Q: The site on this target, an antitoxin Xre/MbcA/ParS-like toxin-binding domain-containing protein from Rhodoferax ferrireducens, mixes greasy methionines and aromatic rings with loops whose backbone offers hydrogen bonds. How can a 93-residue minibinder satisfy both?

Target sequence: MNSPKGTASPHDAAFDTLLAIAHQMLQDNADAQAMDFDVVTWLTTWIEQPLPALGGVTPASLMVTQAGVELVSDVLKSMASGAYR

Starting binder: SKEKEYTFRILKLYLFAPDAEGPVKALEKVAEIDPEIIEALFDWAVNKAPDELLEDILQMLKKVRKKVKNKELKKMIEEAIKKLEEKIERLRQ

Here is the predicted structure of the unmutated complex.
Amino acid sequence: MNSPKGTASPHDAAFDTLLAIAHQMLQDNADAQAMDFDVVTWLTTWIEQPLPALGGVTPASLMVTQAGVELVSDVLKSMASGAYR
Amino acid sequence: SKEKEYTFRILKLYLFAPDAEGPVKALEKVAEIDPEIIEALFDWAVNKAPDELLEDILQMLKKVRKKVKNKELKKMIEEAIKKLEEKIERLRQ
Repeated sequence: MNSPKGTASPHDAAFDTLLAIAHQMLQDNADAQAMDFDVVTWLTTWIEQPLPALGGVTPASLMVTQAGVELVSDVLKSMASGAYR
Repeated sequence: SKEKEYTFRILKLYLFAPDAEGPVKALEKVAEIDPEIIEALFDWAVNKAPDELLEDILQMLKKVRKKVKNKELKKMIEEAIKKLEEKIERLRQ
């Protein structure tokens, strides 16, 4: 009855963790040149893709354990490496 | 500028999109507006991206190469593919 408020299921919590990383990568900037980018849709589809970086498995398949979430998070964070200038 | 940084970061995420439709449209649009950002993206892919991501990037660039119509952009993609293949081969040894 008392399900933890503010605690999602393991998969939902994992997705929210990854979404926070993706949002941080983009920073909320108004930009006349900026493309309208739907990060939620991107992430939703990305986690279902077999990734070479993960040896051919999907992020979703790994998001069932904390260790798997950390591995997927590390992949996502690595995309943010290297500033434009 | 922050506007160029934001666009650059979106393009990075597009390199990991599920298919080439979004990436092709984004690359062609940005190539017309500010080709320096495209140059920076491919420099990042070849020289700065973590080794663990190189196969993911290469796979996407091969898909976009097939669909891109802009000749100059296609040439840049082909050069990036060549450099990535060489780098991946060196890392395998």

A: The starting binder lays its first helix across the target's M25, L26, M35, F37, W42 and M79. Its third helix meets the target's tail around S81 and Y84, and its fourth reaches P52, A53 and S78. All structures and binding effects here are model predictions, untested by experiment.

Q: What does D56L do in the binder's fourth helix?

A: It is expected to be a far weaker binder. D56 rests against the target's P52 and A53 and hydrogen-bonds to the A53 backbone. Leucine cannot make that side-chain bond, which may contribute, but the variant has no reliable docking position to inspect.

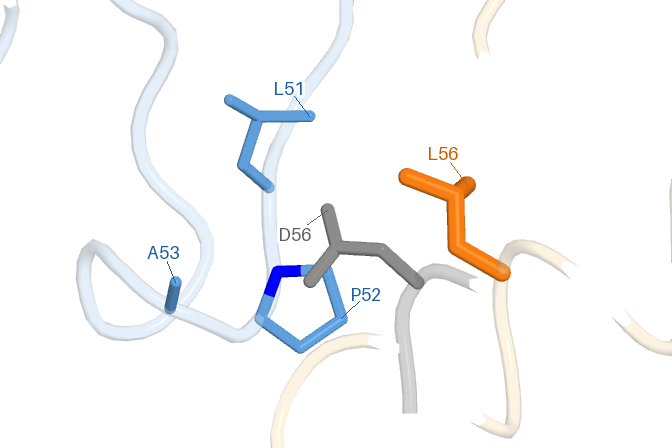
D56L beside the target's L51, P52 and A53, with the old side chain gray, the new one orange and target residues blue. Here and below, any dashes link polar atoms that lie close in one sampled model; a bond that most other predictions lack is treated as absent in the text.

Q: And K29E, in the second helix?

A: This variant outperforms the start in silico and becomes the baseline. K29 only grazes the target's M35, and glutamate finds no lasting partner, so the contacts leave the gain unexplained.

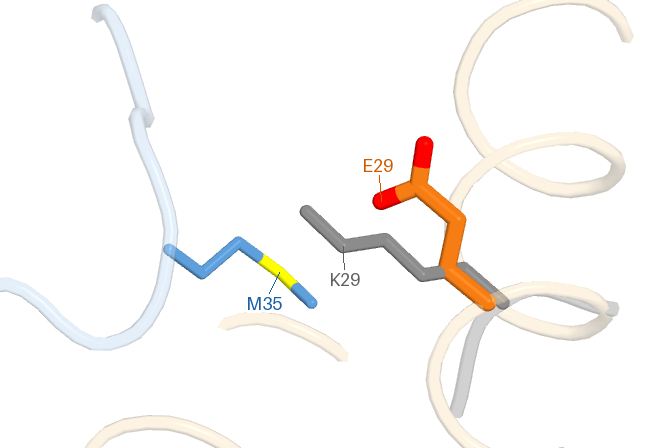
K29E with the target's M35.

Q: What about L53F, in the fourth helix?

A: It underperforms badly in silico. L53 nestles against the target's S78 and M79, and phenylalanine additionally reaches A53 and V75. However, the binder's K12, W44 and P50 each lose a contact with M79 or S78. Despite some new contacts elsewhere, the ring probably crowds its neighbours.

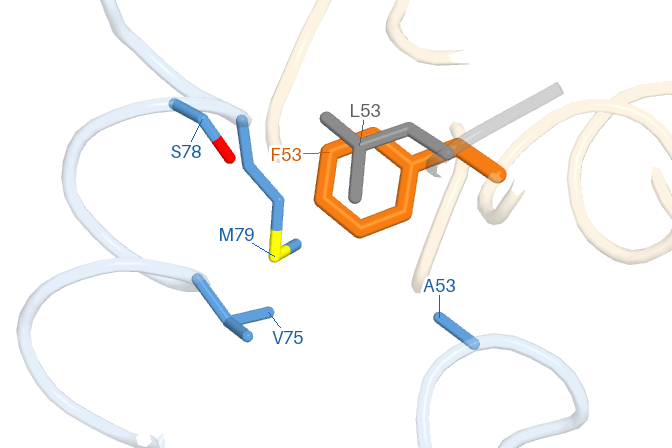
L53F among the target's A53, V75, S78 and M79.

Q: How do Y6R and M60K fare together?

A: The pair is expected to make a stronger binder, and both join the baseline. In the first helix, Y6 leans on the target's L26 and A30, whereas arginine hydrogen-bonds to the L26 backbone and forms a salt bridge with D28. Binder position 60 has no persistent contact either way. Arginine's polar bonds are a plausible cause, though neither replacement appears alone.

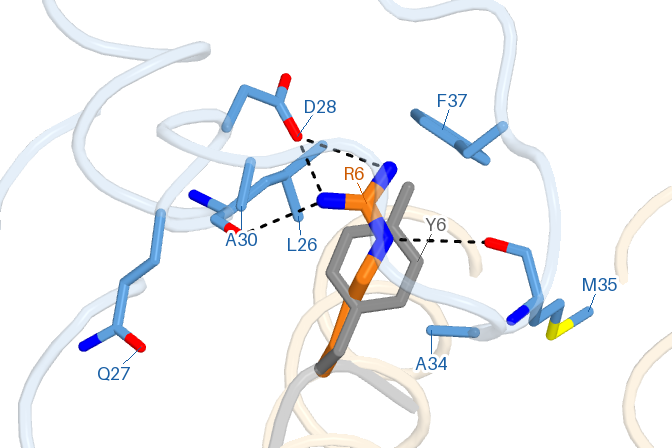
Y6R near the target's L26, D28, A30 and M35.

Q: What happens with R9K, one helical turn along?

A: Predicted binding is essentially unchanged, so R9 stays. Both side chains hydrogen-bond to the target's M25 backbone, while a contact shifts from Q27 to L26. Either long, positive donor seems adequate.

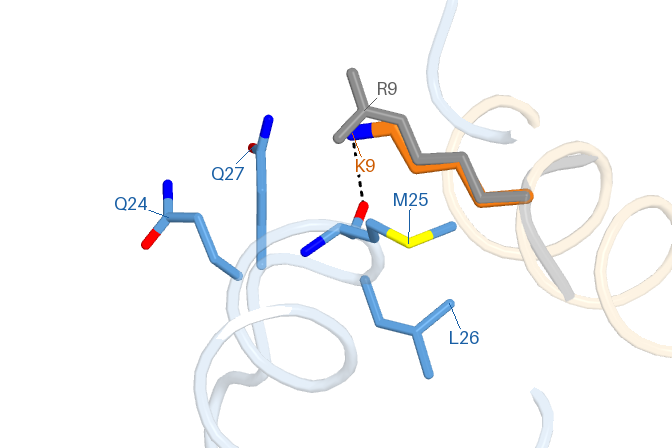
R9K alongside the target's Q24 through Q27.

Q: And L13I with F16Y, in the same helix?

A: A much weaker binder is expected, with no dependable placement on the target. L13 normally fits among the target's M25, L26, F37 and W42, and F16 covers M79. Branching near the backbone or adding a hydroxyl could disturb this greasy patch, but the two effects cannot be separated.

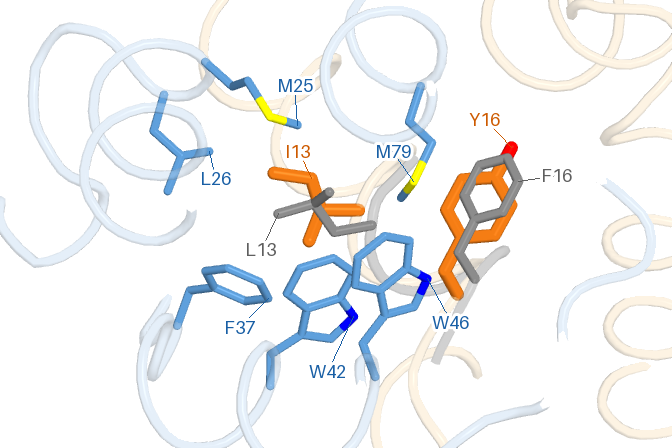
L13I and F16Y with the target's M25, L26, F37, W42 and M79.

Q: What comes of F16E plus W44I?

A: In silico, the variant underperforms by a wide margin, and its docking is uncertain. Both original rings touch the target's M79, and W44, in the third helix, also hydrogen-bonds to the S81 backbone. Putting a charge beside methionine and removing that donor could each be costly.

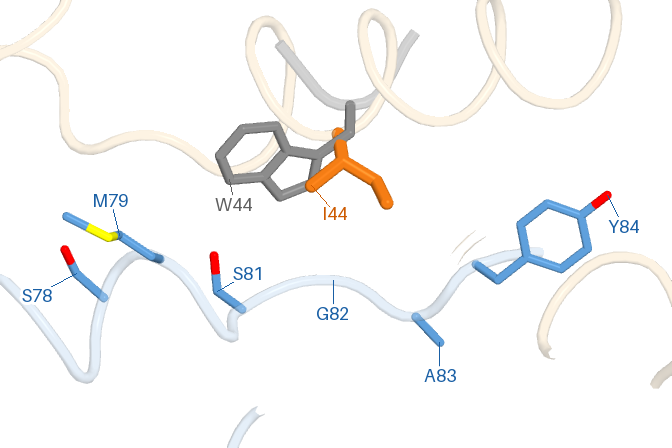
W44I, with the variant overlaid on the baseline's pose, beside the target's S78, M79 and S81 through Y84.

Q: How about W44F alone?

A: That is expected to be a weaker binder. Phenylalanine lacks tryptophan's ring NH for bonding to the target's S81 and merely brushes M79 and S81. The binder's F8 also loses touch with the target's A83. Tryptophan's size and its donor probably both matter.

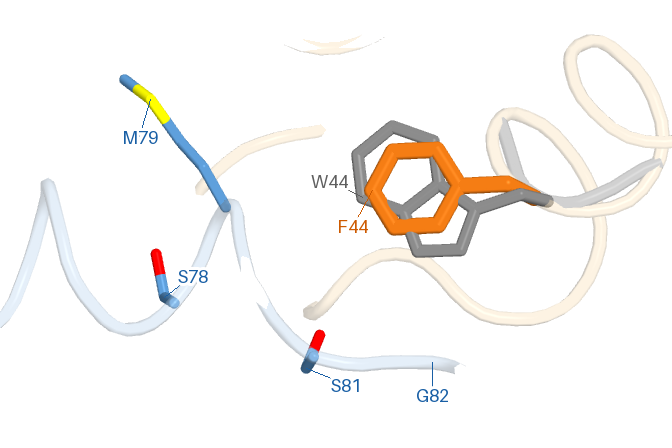
W44F near the target's S78, M79, S81 and G82.

Q: What do Y14H and D56E do?

A: They perform about level with the baseline in silico and are not kept. Histidine retains tyrosine's contact with the target's F37. Glutamate still touches P52 but gives up A53, which the binder's E52 now meets, and the binder's R6 loses its bond to L26. Aspartate's hydrogen bond therefore seems dispensable, at least in this combination.

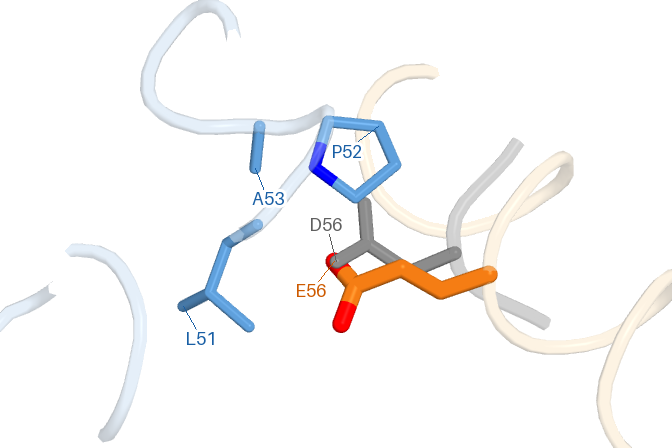
D56E beside the target's L51, P52 and A53.

Q: And W44Q with P50N, in the binder loop after the third helix?

A: The result is expected to be a far weaker binder. Glutamine touches the target's G82 in place of tryptophan's hold on M79 and S81. Asparagine hydrogen-bonds to S78, where proline simply rested. The new polar bonds, including one from the binder's K12 to the target's A80, apparently cannot offset losing the large ring, the rigid proline or both.

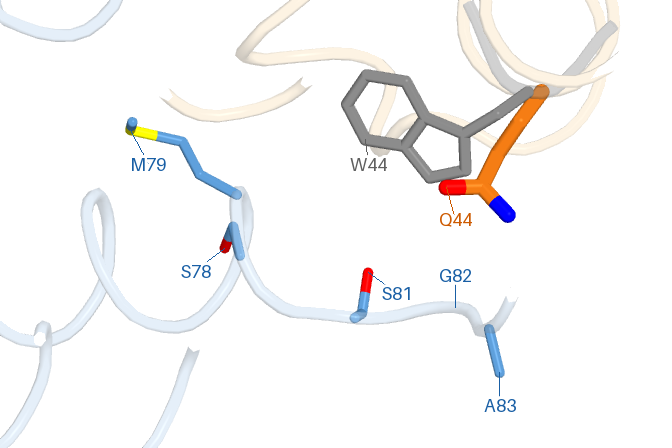
W44Q with the target's S78, M79, S81, G82 and A83.

Q: What about combining L13V and L53F?

A: This variant underperforms severely in silico, and no trustworthy complex emerges. Valine shortens the side chain that sits among the target's M25, L26, F37 and W42. L53F, beside S78 and M79, is already very damaging alone, so valine's share is unclear.

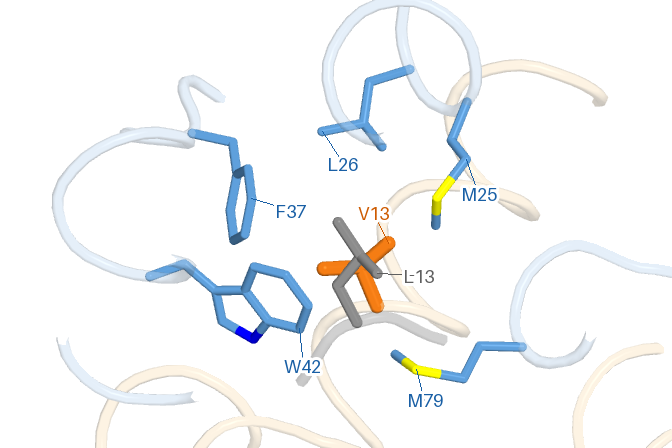
L13V among the target's M25, L26, F37, W42 and M79.

Q: What is the effect of F16G?

A: On its own, it is expected to give a much weaker binder, with no settled binding position. Glycine removes the ring covering the target's M79 and may also loosen the end of the binder's first helix.

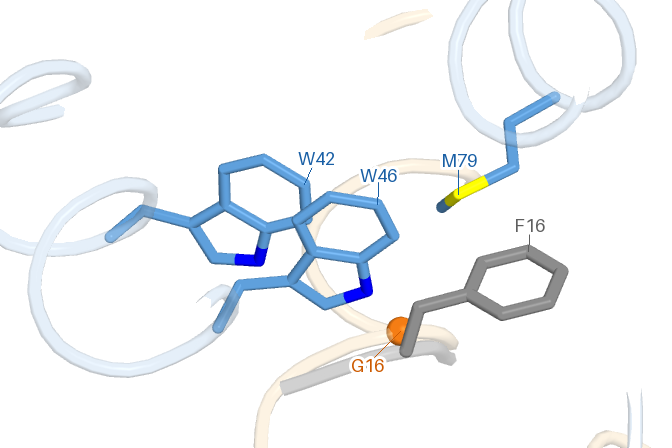
F16G near the target's W42, W46 and M79.

Q: How do A17S and E52M turn out?

A: Together they outperform the baseline in silico, and both carry forward. In the loop after the first helix, A17 hardly reaches the target's W42, but serine hydrogen-bonds to it. In the fourth helix, E52 only skims A53 and S78, while methionine settles against the nonpolar V75. Either better-matched contact, or both, could account for the gain.

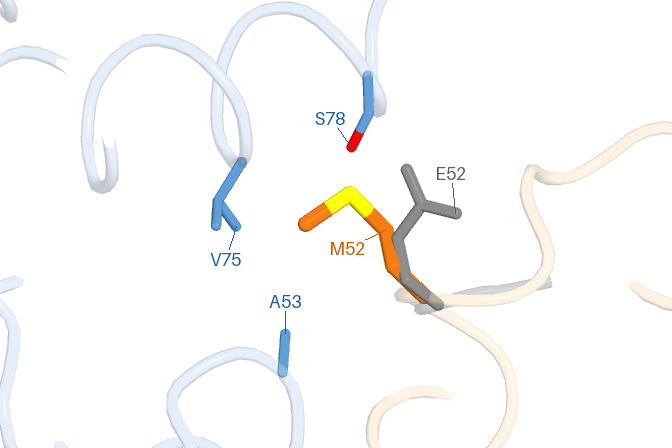
E52M with the target's A53, V75 and S78.

Q: And K4R with I33E?

A: The pair is expected to be neither stronger nor weaker, so the baseline stands. Arginine keeps lysine's contact with the target's Y84 and adds a hydrogen bond to it, without net benefit. Position 33, in the binder's second helix, stays largely clear of the target.

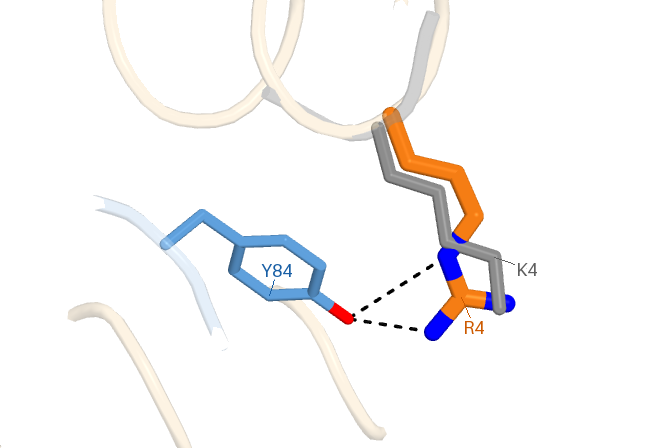
K4R beside the target's Y84.

Q: What about D56F and Q59W, in the fourth helix?

A: They underperform in silico. Phenylalanine spreads over the target's Q49, L51 and P52 but loses aspartate's contact and bond with A53. Q59 grazes P52, and tryptophan only grazes Q49. Considered alongside D56L and D56E, this suggests that binder position 56 prefers an acid to a greasy group.

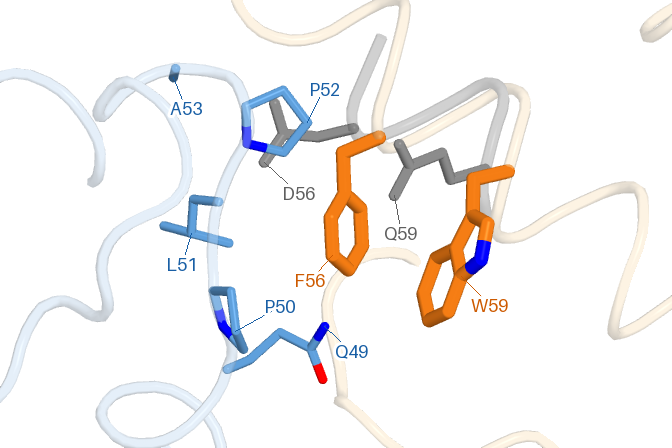
D56F and Q59W along the target's Q49 through A53.

Q: How does L13V do with S17T?

A: A weaker binder is expected. Valine touches the same target residues as leucine, but position 13 loses its backbone hydrogen bond to W42. Threonine keeps serine's bond to W42 and also presses against it, while the binder's P18 loses the target's W46. The two branched side chains may shift the fit, though neither can be singled out.

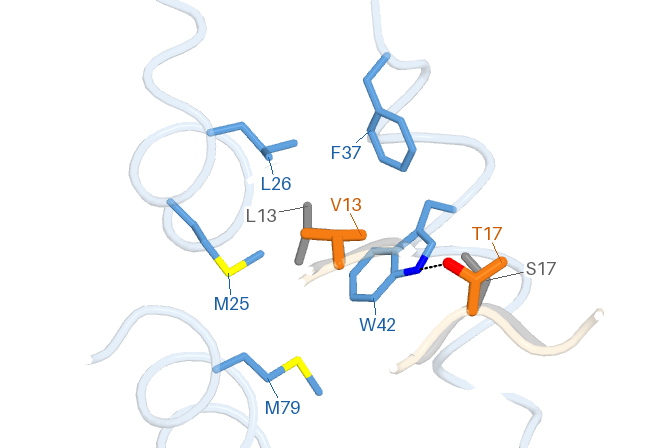
L13V and S17T with the target's M25, L26, F37, W42 and M79.

Q: Which design comes out best overall?

A: The one carrying Y6R, A17S, K29E, E52M and M60K, which is expected to be a far stronger binder than the start and has a confidently modelled interface. Its R6 bonds to the target's L26 and M35 backbones, without the earlier D28 salt bridge.

Final binder: SKEKERTFRILKLYLFSPDAEGPVKALEEVAEIDPEIIEALFDWAVNKAPDMLLEDILQKLKKVRKKVKNKELKKMIEEAIKKLEEKIERLRQ

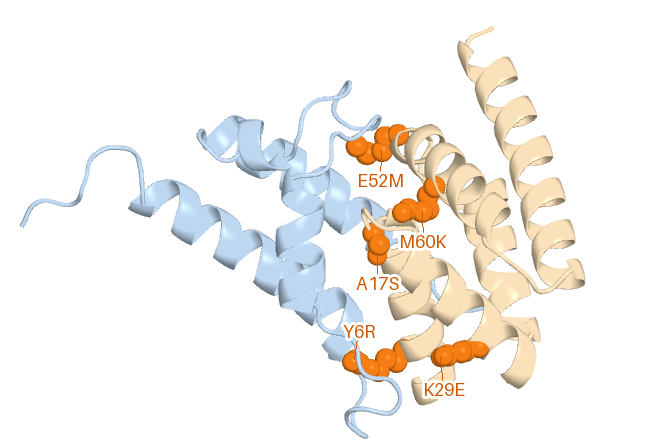
The final complex, with the target pale blue, the binder pale orange and side chains that differ from the start as orange spheres.

Q: So what does this target want from a binder?

A: The predictions favor a closely fitted nonpolar core: binder L13 in the target's patch around F37 and W42, and binder F16, W44 and L53 around the target's M79. They also favor donors aimed at the target's backbone, with arginine at binder position 6, arginine or lysine at 9, and the K12 and W44 present throughout the best designs. Serine at 17 and methionine at 52, supported only as a pair, meet the target's W42 and V75, and position 56 appears to suit an acid.

The predictions disfavor stripping the ring from binder position 16, shrinking W44, enlarging L53 to phenylalanine or making position 56 greasy. Every variant with isoleucine or valine at 13 also fares worse, though always with a second replacement. Extra contacts seem to help only when the existing fit survives.